# Shaping a minibinder against dihydrofolate reductase

At the very end of the target chain sits a leucine, with binder side chains gathered around it. The target is dihydrofolate reductase from Pseudomonadota, the enzyme that reduces dihydrofolate to tetrahydrofolate, and the binder is a helical miniprotein of 71 residues. Every structure here is predicted, and every change in binding is a computer model's judgment of those structures rather than a measurement.

Target sequence: MELAIIVARAKNGVIGVNNTLPWHLPEDLKHFKNTTLGCPIIMGRNTWVSLGRPLPGRRNIVVSRNPEFKAEGAETFTSLEDAIDACSGVEKAFIIGGAQIYDEALMYVDKLIITEVDIEIDGDAFFPDVDDMLWEEVSREEHHNGTLAYAFVTYTSKL

Starting binder: MSELEKKMIRLAENVMKGRDVEENIEELVEILRETGDLESVLKVAKKQRRKYGNPKNFRRLWEALVEAANQ

Predicted starting complex, target first:
Amino acid sequence: MELAIIVARAKNGVIGVNNTLPWHLPEDLKHFKNTTLGCPIIMGRNTWVSLGRPLPGRRNIVVSRNPEFKAEGAETFTSLEDAIDACSGVEKAFIIGGAQIYDEALMYVDKLIITEVDIEIDGDAFFPDVDDMLWEEVSREEHHNGTLAYAFVTYTSKL
Amino acid sequence: MSELEKKMIRLAENVMKGRDVEENIEELVEILRETGDLESVLKVAKKQRRKYGNPKNFRRLWEALVEAANQ
């Protein structure tokens, strides 16, 4: 199974402000859908709550340390490790956030699929800098939608 | 394949299969201390986790190796 992180971040690493995205980039939403459709998506409780409903066409998996947490339309687990084990036998699965789940997932994932948004903003949730000793950039697609420059970047684990 | 790499594969396989986990983690940490080569030990560990699963034991091994490398 290939496990990947998918994330959009600002130049300074910001991925969120008060549990919301601090930019409007519909092209990234389409990229996210096209990349993840048909595959399991693994997320933390706060990301699940922010979505408000299961994303269609994908197996929704929520990690919460509270064993009583219920997520209608999703499978729930008390650890990222149990969520990953529940995906055994599939070809691809994606980690979709938030910041705490991304931090835990870095040791497990084979790929980083990063939308780099060319802005700097203040925020309270971050994705760390990609360590080029551990990660190799294998593709970069640069775009501009008239208001924002952005790039779809893929890294593979050197491990 | 070197004899050291074969040993690392056996130890990491045992960790992922839940066999003598603490002892095999300690032997892998000792290999790291002797070689200074964190990348090689982590590559073997990730390969065995991909093959046999057990992300909980993989995390235990990963944390032990990273902690040892920072000393």
């Amino acid at each position: 199974m290939e496990l990947a992180i998918i994330v959009a971040r600002a130049k300074n690493g910001v991925i969120g402000v008060n549990n919301t995205l601090p930019w409007h980039l519909p092209e990234d939403l389409k990229h996210f859908k096209n990349t993840t459709l048909g595959c399991p998506i693994i997320m933390g409780r706060n990301t699940w709550v922010s979505l408000g409903r299961p994303l269609p066409g994908r197996r929704n998996i929520v990690v919460s340390r509270n064993p009583e947490f219920k997520a209608e339309g999703a499978e729930t687990f008390t650890s990222l490790e149990d969520a990953i084990d529940a995906c055994s036998g599939v070809e691809k699965a994606f980690i979709i956030g938030g910041a705490q789940i991304y931090d835990e997932a870095l040791m497990y994932v084979d790929k980083l699929i990063i939308t780099e948004v060319d802005i700097e903003i203040d925020g309270d949730a971050f994705f760390p800098d990609v360590d080029d000793m551990l990660w190799e950039e294998v593709s970069r697609e640069e775009h501009h939608n008239g208001t924002l420059a952005y790039a779809f970047v893929t890294y593979t684990s050197k491990l | 394949m070197s004899e050291l790499e074969k040993k690392m594969i056996r130890l990491a396989e045992n960790v992922m299969k839940g066999r003598d986990v603490e002892e095999n983690i300690e032997e892998l940490v000792e290999i790291l201390r002797e070689t200074g080569d964190l990348e090689s030990v982590l590559k073997v560990a990730k390969k065995q986790r991909r093959k046999y699963g057990n992300p909980k034991n993989f995390r235990r091994l990963w944390e032990a190796l990273v902690e040892a490398a920072n000393q």

That leucine is L159. From the binder's third helix, L42, K43 and K46 lie against it, while R49 and R50 reach toward the target's Y108 and D110. The fourth helix carries P55, K56, F58, R59 and W62, which together cover the target's M107 and Y108 and its acidic patch of E81, D82 and D85.

Each trial mutates the parent sequence, meaning the best design so far, and is compared with it.

## The arginines and the surface around target Y108

Trial 1. What happens with R to N at position 50 and R to I at position 59?

Result: Predicted affinity is much lower. In the parent sequence, R50 forms a salt bridge with target D110 and a hydrogen bond to the backbone of target L159. Binder R59 pairs with target E81 and rests on M107. Neither replacement is charged, and the variant cannot be placed reliably on the target. Lost charge pairing is a plausible cause, though the two mutations cannot be judged separately.

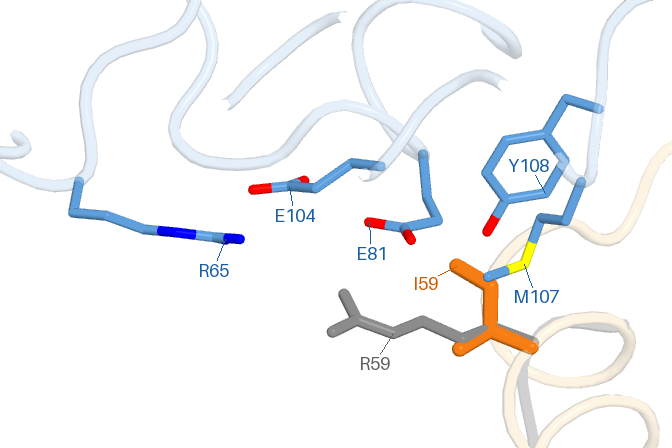
R to I at position 59, laid onto the parent's pose near target R65, E81 and M107, with the old side chain gray, the new one orange and target residues blue. These views use one predicted model apiece and draw its polar contacts as dashes; the discussion ignores those that don't recur across predictions.

Trial 2. How does the binder respond to F to Q at position 58?

Result: The variant ranks far lower. The ring of F58, on the fourth helix, lies against target M107 and Y108, a natural match of nonpolar surfaces. With a flexible, polar glutamine there, no dependable binding arrangement emerges. This particular parent appears to rely on the ring's packing.

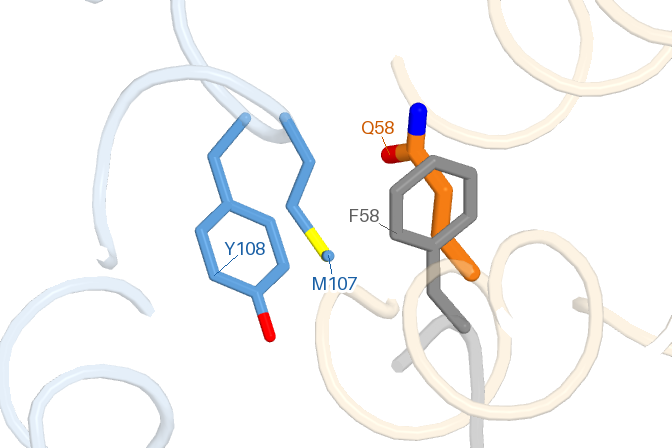
F to Q at position 58, beside target M107 and Y108.

Trial 3. What does a charge reversal, R to E at position 59, do?

Result: It is predicted to impair binding severely. Binder R59 sits near both a like charge, target R65, and an opposite one, target E81. Glutamate could ease the repulsion from R65, but it would also put an acid beside E81. The variant's pose is uncertain, but the outcome suggests that pairing with E81 matters more.

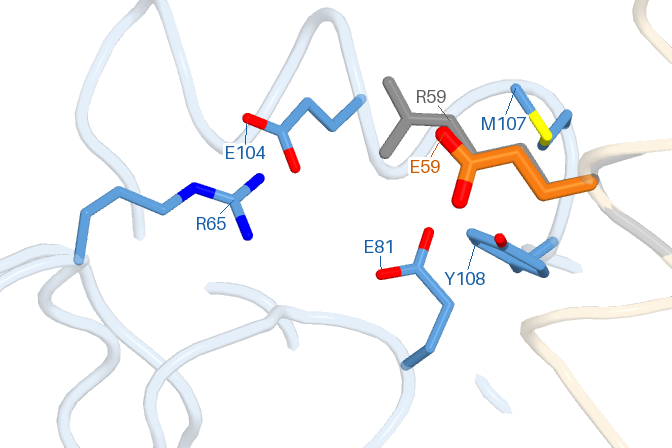
R to E at position 59, overlaid on the parent's pose with target R65, E81 and E104.

Trial 4. What about R to A at position 50 together with P to V at position 55?

Result: The pair is predicted to be very harmful. Alanine cannot reproduce the polar contacts of R50. Binder P55 nestles against target E81, D85 and Y108, and its backbone hydrogen-bonds to Y108. Proline's ring restricts the backbone in a way valine does not, so local shape may suffer too. With no trustworthy pose, either mutation could be responsible.

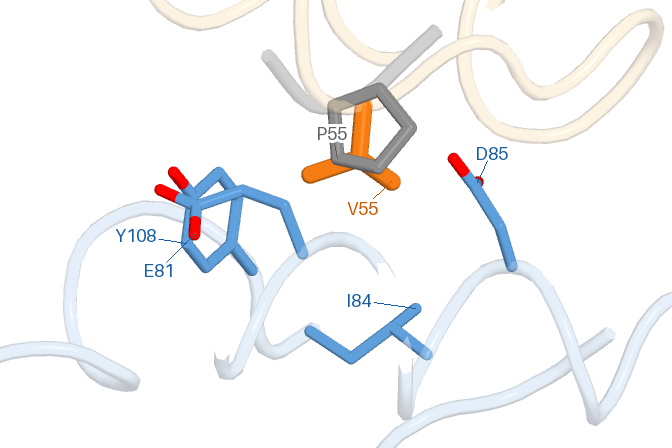
P to V at position 55, among target E81, I84, D85 and Y108.

Trial 5. How do K to I at position 43 and F to P at position 58 fare?

Result: This variant ranks far below the parent sequence. Binder K43 originally leans on target L159, and F58 on target M107 and Y108. Where their replacements sit is unresolved. Proline lacks the backbone hydrogen that helices use for bonding, so it may distort the fourth helix, but the trial does not isolate that effect.

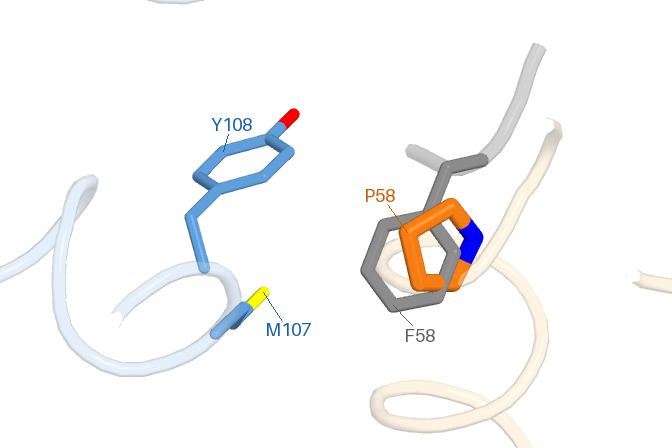
F to P at position 58, next to target M107 and Y108.

## The edges of the site, near target K158 and D85

Trial 6. Does E to Q at position 39 make a difference?

Result: Predicted affinity is essentially unchanged, and the parent sequence is kept. E39, on the binder's third helix, only grazes target K158 and L159. Glutamine drops the negative charge and adds a hydrogen bond to the backbone of target M133. Such a bond may be worth little if water can satisfy the same groups.

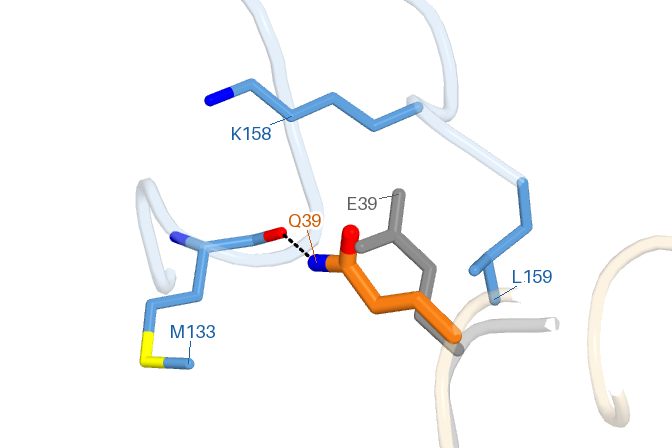
E to Q at position 39, with target M133, K158 and L159.

Trial 7. What comes of P to Y at position 55 plus W to Y at position 62?

Result: The combination ranks lower. In the parent sequence, W62 spans target M107 and L159, while the compact P55 fits beside target Y108. Tyrosine offers less surface than tryptophan and needs much more room than proline. Either change in size might hurt, and the predicted complex is too uncertain to say which.

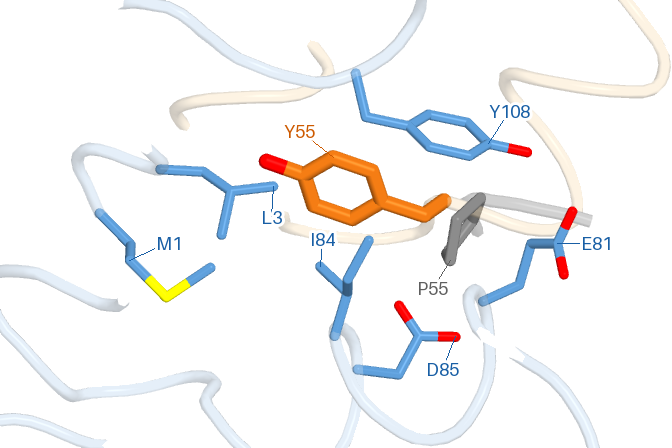
P to Y at position 55, near target E81, I84, D85 and Y108.

Trial 8. What is the effect of E to F at position 39?

Result: Predicted affinity is much higher, and this variant becomes the parent sequence. Where glutamate only brushes target K158 and L159, phenylalanine settles against both. Leucine and the hydrocarbon stem of lysine each offer a good surface for a ring. Since neutral glutamine makes no real difference here, the gain probably comes from nonpolar packing more than from removing a charge.

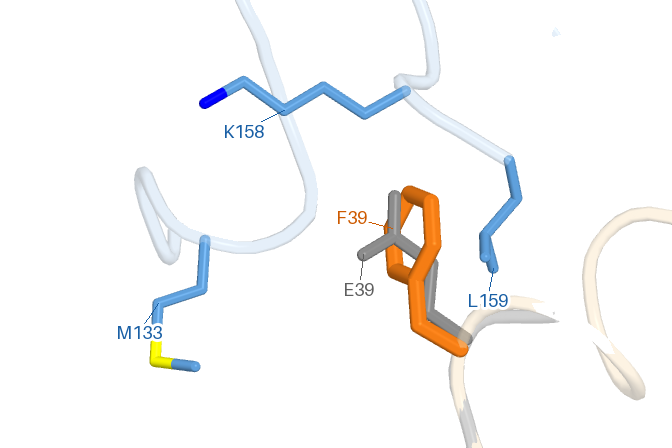
E to F at position 39, with target M133, K158 and L159.

## The third helix, facing target Y108, D110 and L159

Trial 9. With F39 in place, what follows from K to E at position 43 and R to E at position 50?

Result: Together they are predicted to impair binding greatly. In the parent sequence, K43 touches target L159, while R50 lies along target D110, pairs with its charge and bonds to the L159 backbone. The variant has no convincing pose. An acid at position 50 would be expected to repel D110, although position 43 may contribute as well.

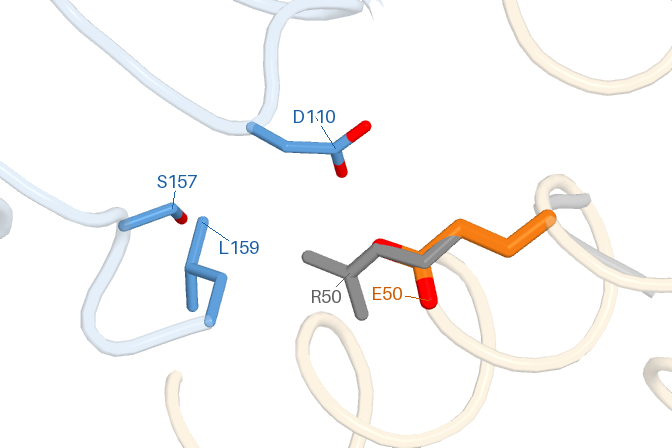
R to E at position 50, superimposed on the parent's pose by target D110, S157 and L159.

Trial 10. How does F to Q at position 58 behave in this parent?

Result: It again ranks far lower. F58 still covers target M107 and Y108 in the parent sequence, and the glutamine variant again cannot be positioned with confidence. The added packing from binder F39 is apparently not enough to make this ring dispensable.

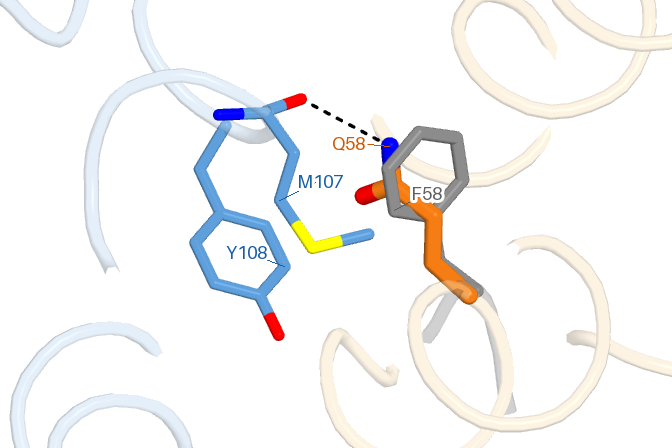
F to Q at position 58, facing target M107 and Y108.

Trial 11. What does R to V at position 49 change?

Result: Predicted affinity falls sharply. Binder R49 lies against target Y108 and donates a hydrogen bond to its backbone. The short, nonpolar side chain of valine cannot make that bond. The variant's placement is unclear, so this explanation is inferred from the parent's contacts.

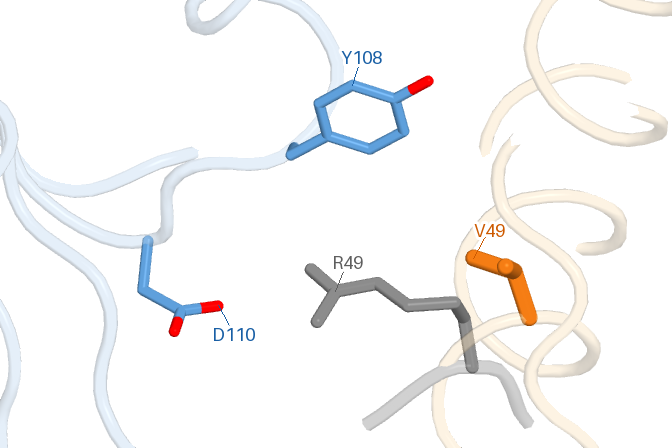
R to V at position 49, near target Y108 and D110.

Trial 12. Where does K to D at position 46 rank?

Result: It ranks lower than the parent sequence. Binder K46 hydrogen-bonds to target S157 and the backbone of V109, and it touches L159. Aspartate keeps only the L159 contact. One helical turn away, binder R50 also loses its bond to the L159 backbone, so the disturbance extends beyond the mutated residue.

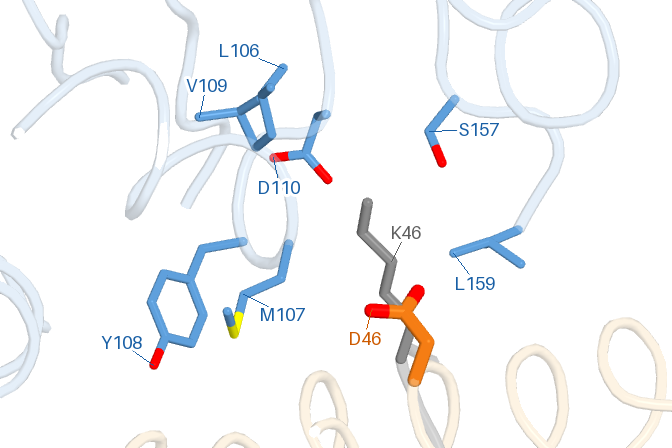
K to D at position 46, among target V109, D110, S157 and L159.

Trial 13. And where does K to V at position 46 rank?

Result: It ranks higher, and V46 joins F39 in the parent sequence. Valine gives up the same lysine hydrogen bonds as aspartate and likewise stays against target L159, so losing those bonds cannot alone explain the previous trial. A likely reading is that this spot suits a small nonpolar group. A charged group pays a price for shedding water, and aspartate would also sit near the acidic target D110.

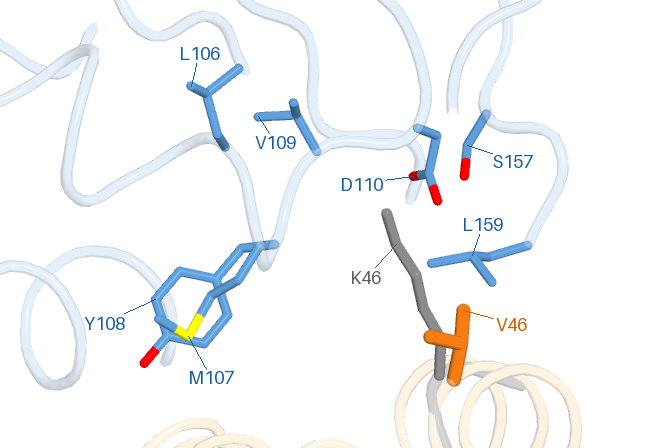
K to V at position 46, among target V109, D110, S157 and L159.

## Position 58 and residues away from the interface

Trial 14. What happens when E to D at position 22 accompanies F to Q at position 58?

Result: Predicted affinity is lower. Position 22, on the binder's second helix, has no consistent contact with the target in either form. Q58 now has a defined place, resting on target Y108 and hydrogen-bonding to the backbone of M107. The ring's packing on M107 is gone, however, and binder R49 no longer lies against Y108. Those losses may matter, as may aspartate's weaker preference for helices.

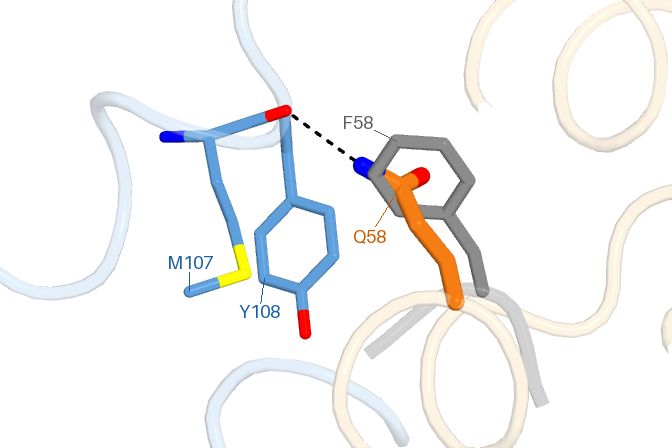
F to Q at position 58, shown with target M107 and Y108.

Trial 15. What happens when V to L at position 41 accompanies F to Q at position 58?

Result: This pair is predicted to improve binding, and both mutations enter the parent sequence. Q58 makes the same contacts as in the previous trial. Binder R49 again loses its packing on target Y108, and binder P55 loses a contact that the parent has with target I84.

Neither valine nor leucine at position 41 steadily touches the target, so the contacts do not explain the gain. Leucine might stabilize the third helix or adjust the binder's internal packing, but it is never tried alone, and neither mutation can take sole credit.

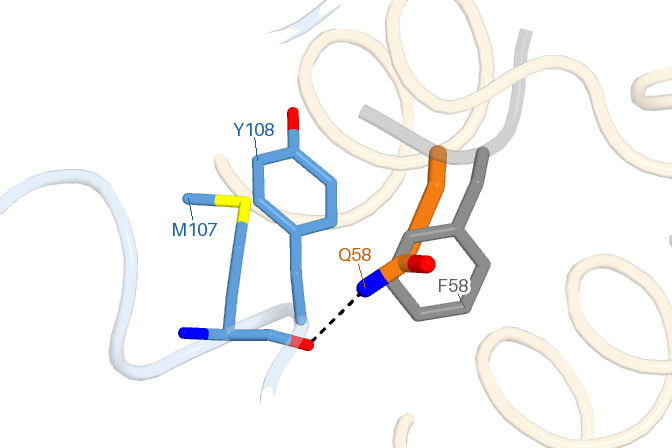
F to Q at position 58, alongside target M107 and Y108.

## Across the interface, from target L159 to E81

Trial 16. How does K to R at position 43 compare?

Result: The mutation is predicted to be harmless but no real help, and it is not carried forward. Arginine leans on target L159 just as lysine does. Both have a long stem and a positive tip, which seem to serve equally well here.

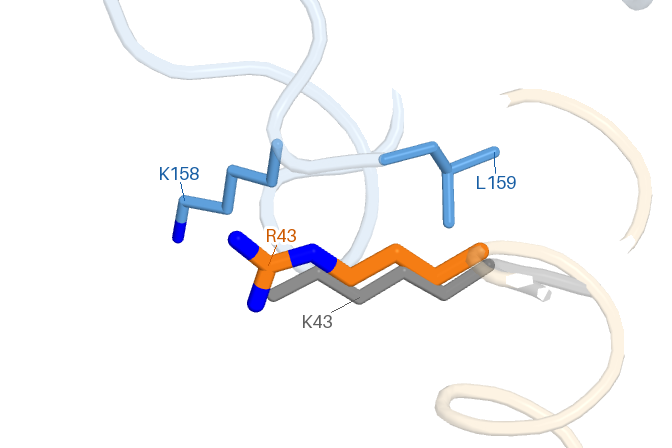
K to R at position 43, beside target K158 and L159.

Trial 17. What do P to F at position 55 and R to K at position 59 do together?

Result: They are predicted to be very harmful. F55 touches target E81, I84 and Y108, but lacks proline's contact with D85 and its backbone hydrogen bond to Y108. K59 keeps the salt bridge to target E81 and the contact with M107, while trading packing on E81 for packing on Y108. Preserving the charge pair is not sufficient in this variant, which suggests that shape matters at one or both positions.

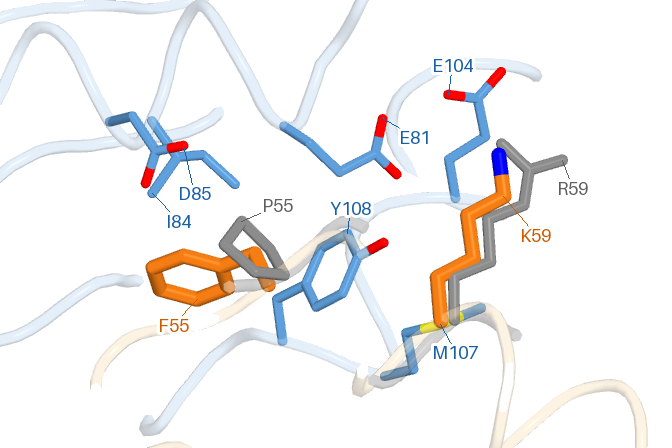
P to F at position 55 and R to K at position 59, with target E81, I84, D85, M107 and Y108.

Trial 18. How does the design take R to S at position 59?

Result: It ranks much lower. Binder R59 stretches across target E81 and M107 and forms a salt bridge with E81. Serine hardly reaches those residues or target Y108. Together with the glutamate variant, this points to a need for length and positive charge at this position.

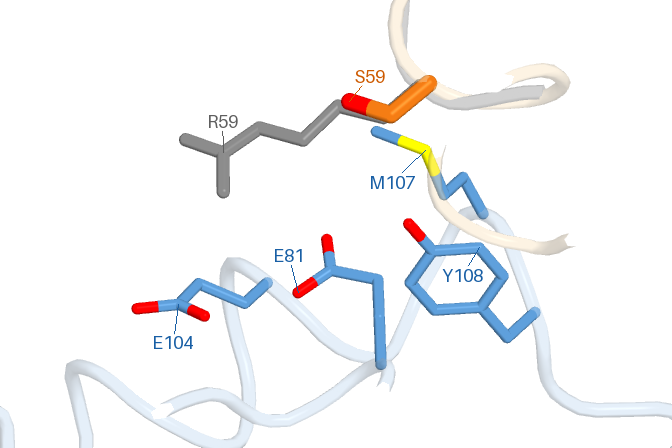
R to S at position 59, near target E81, M107 and Y108.

Trial 19. How does R to K at position 49 compare?

Result: Predicted affinity is far lower. Lysine retains the charge but loses arginine's hydrogen bond to the backbone of target Y108, which it only skims. Elsewhere, binder R59 comes close to the like-charged target R65, and binder F39 loses a contact with target L134, hinting at a wider shift. Since valine also ranks far lower here, arginine's reach and hydrogen-bonding head seem to be what count.

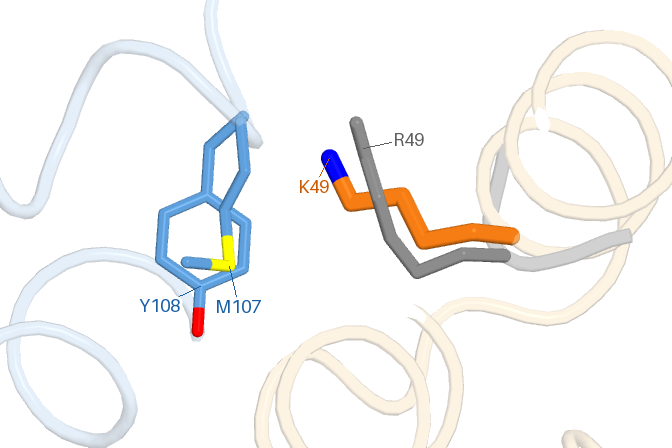
R to K at position 49, beside target M107 and Y108.

## The whole interface

The best design overall comes from trial 15 and ranks far above the start. It carries E to F at position 39, V to L at position 41, K to V at position 46 and F to Q at position 58, and its interface is predicted with confidence.

Final binder: MSELEKKMIRLAENVMKGRDVEENIEELVEILRETGDLFSLLKVAVKQRRKYGNPKNQRRLWEALVEAANQ

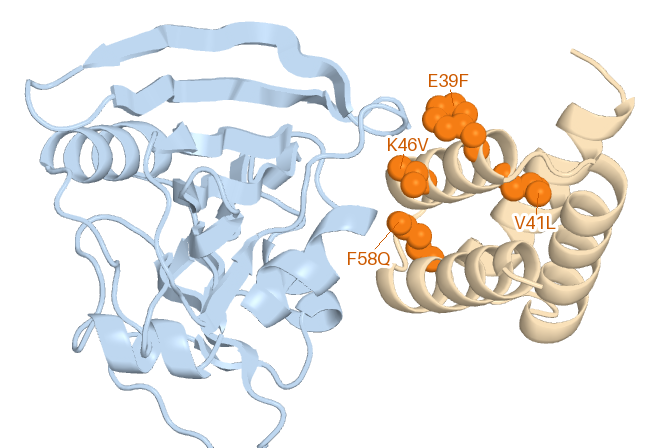
The final complex, with the target pale blue, the binder pale orange and the side chains that differ from the start as orange spheres.

## What this target wants from a binder

Around target L159, the predictions favor nonpolar packing: an aromatic ring at binder position 39, which also meets target L134 and K158, and a small hydrophobic side chain at position 46. Position 43 accepts lysine or arginine. Hydrogen bonds are a poor guide at positions 39 and 46, where glutamine gains one to no effect and valine ranks higher without any.

The predictions also favor keeping the binder's interface arginines: R49 for the backbone of target Y108, R50 for target D110 and the L159 backbone, and R59 for target E81 and M107. Single mutations support R49 and R59. The case for R50, the compact P55 and the broad W62 is less direct, since they change only alongside other residues. Binder K56, which pairs with target D82, is untested.

Position 58 depends on its setting. Phenylalanine is favored over glutamine in every comparison except the one that also brings leucine to position 41, so L41 and Q58 are best kept together.

Finally, the predictions argue against acids at binder positions 46 and 59, and probably 50, against a short side chain at 59, and against even lysine at 49. Bulky rings at position 55 and proline at 58 also look unfavorable, though that evidence comes only from paired mutations.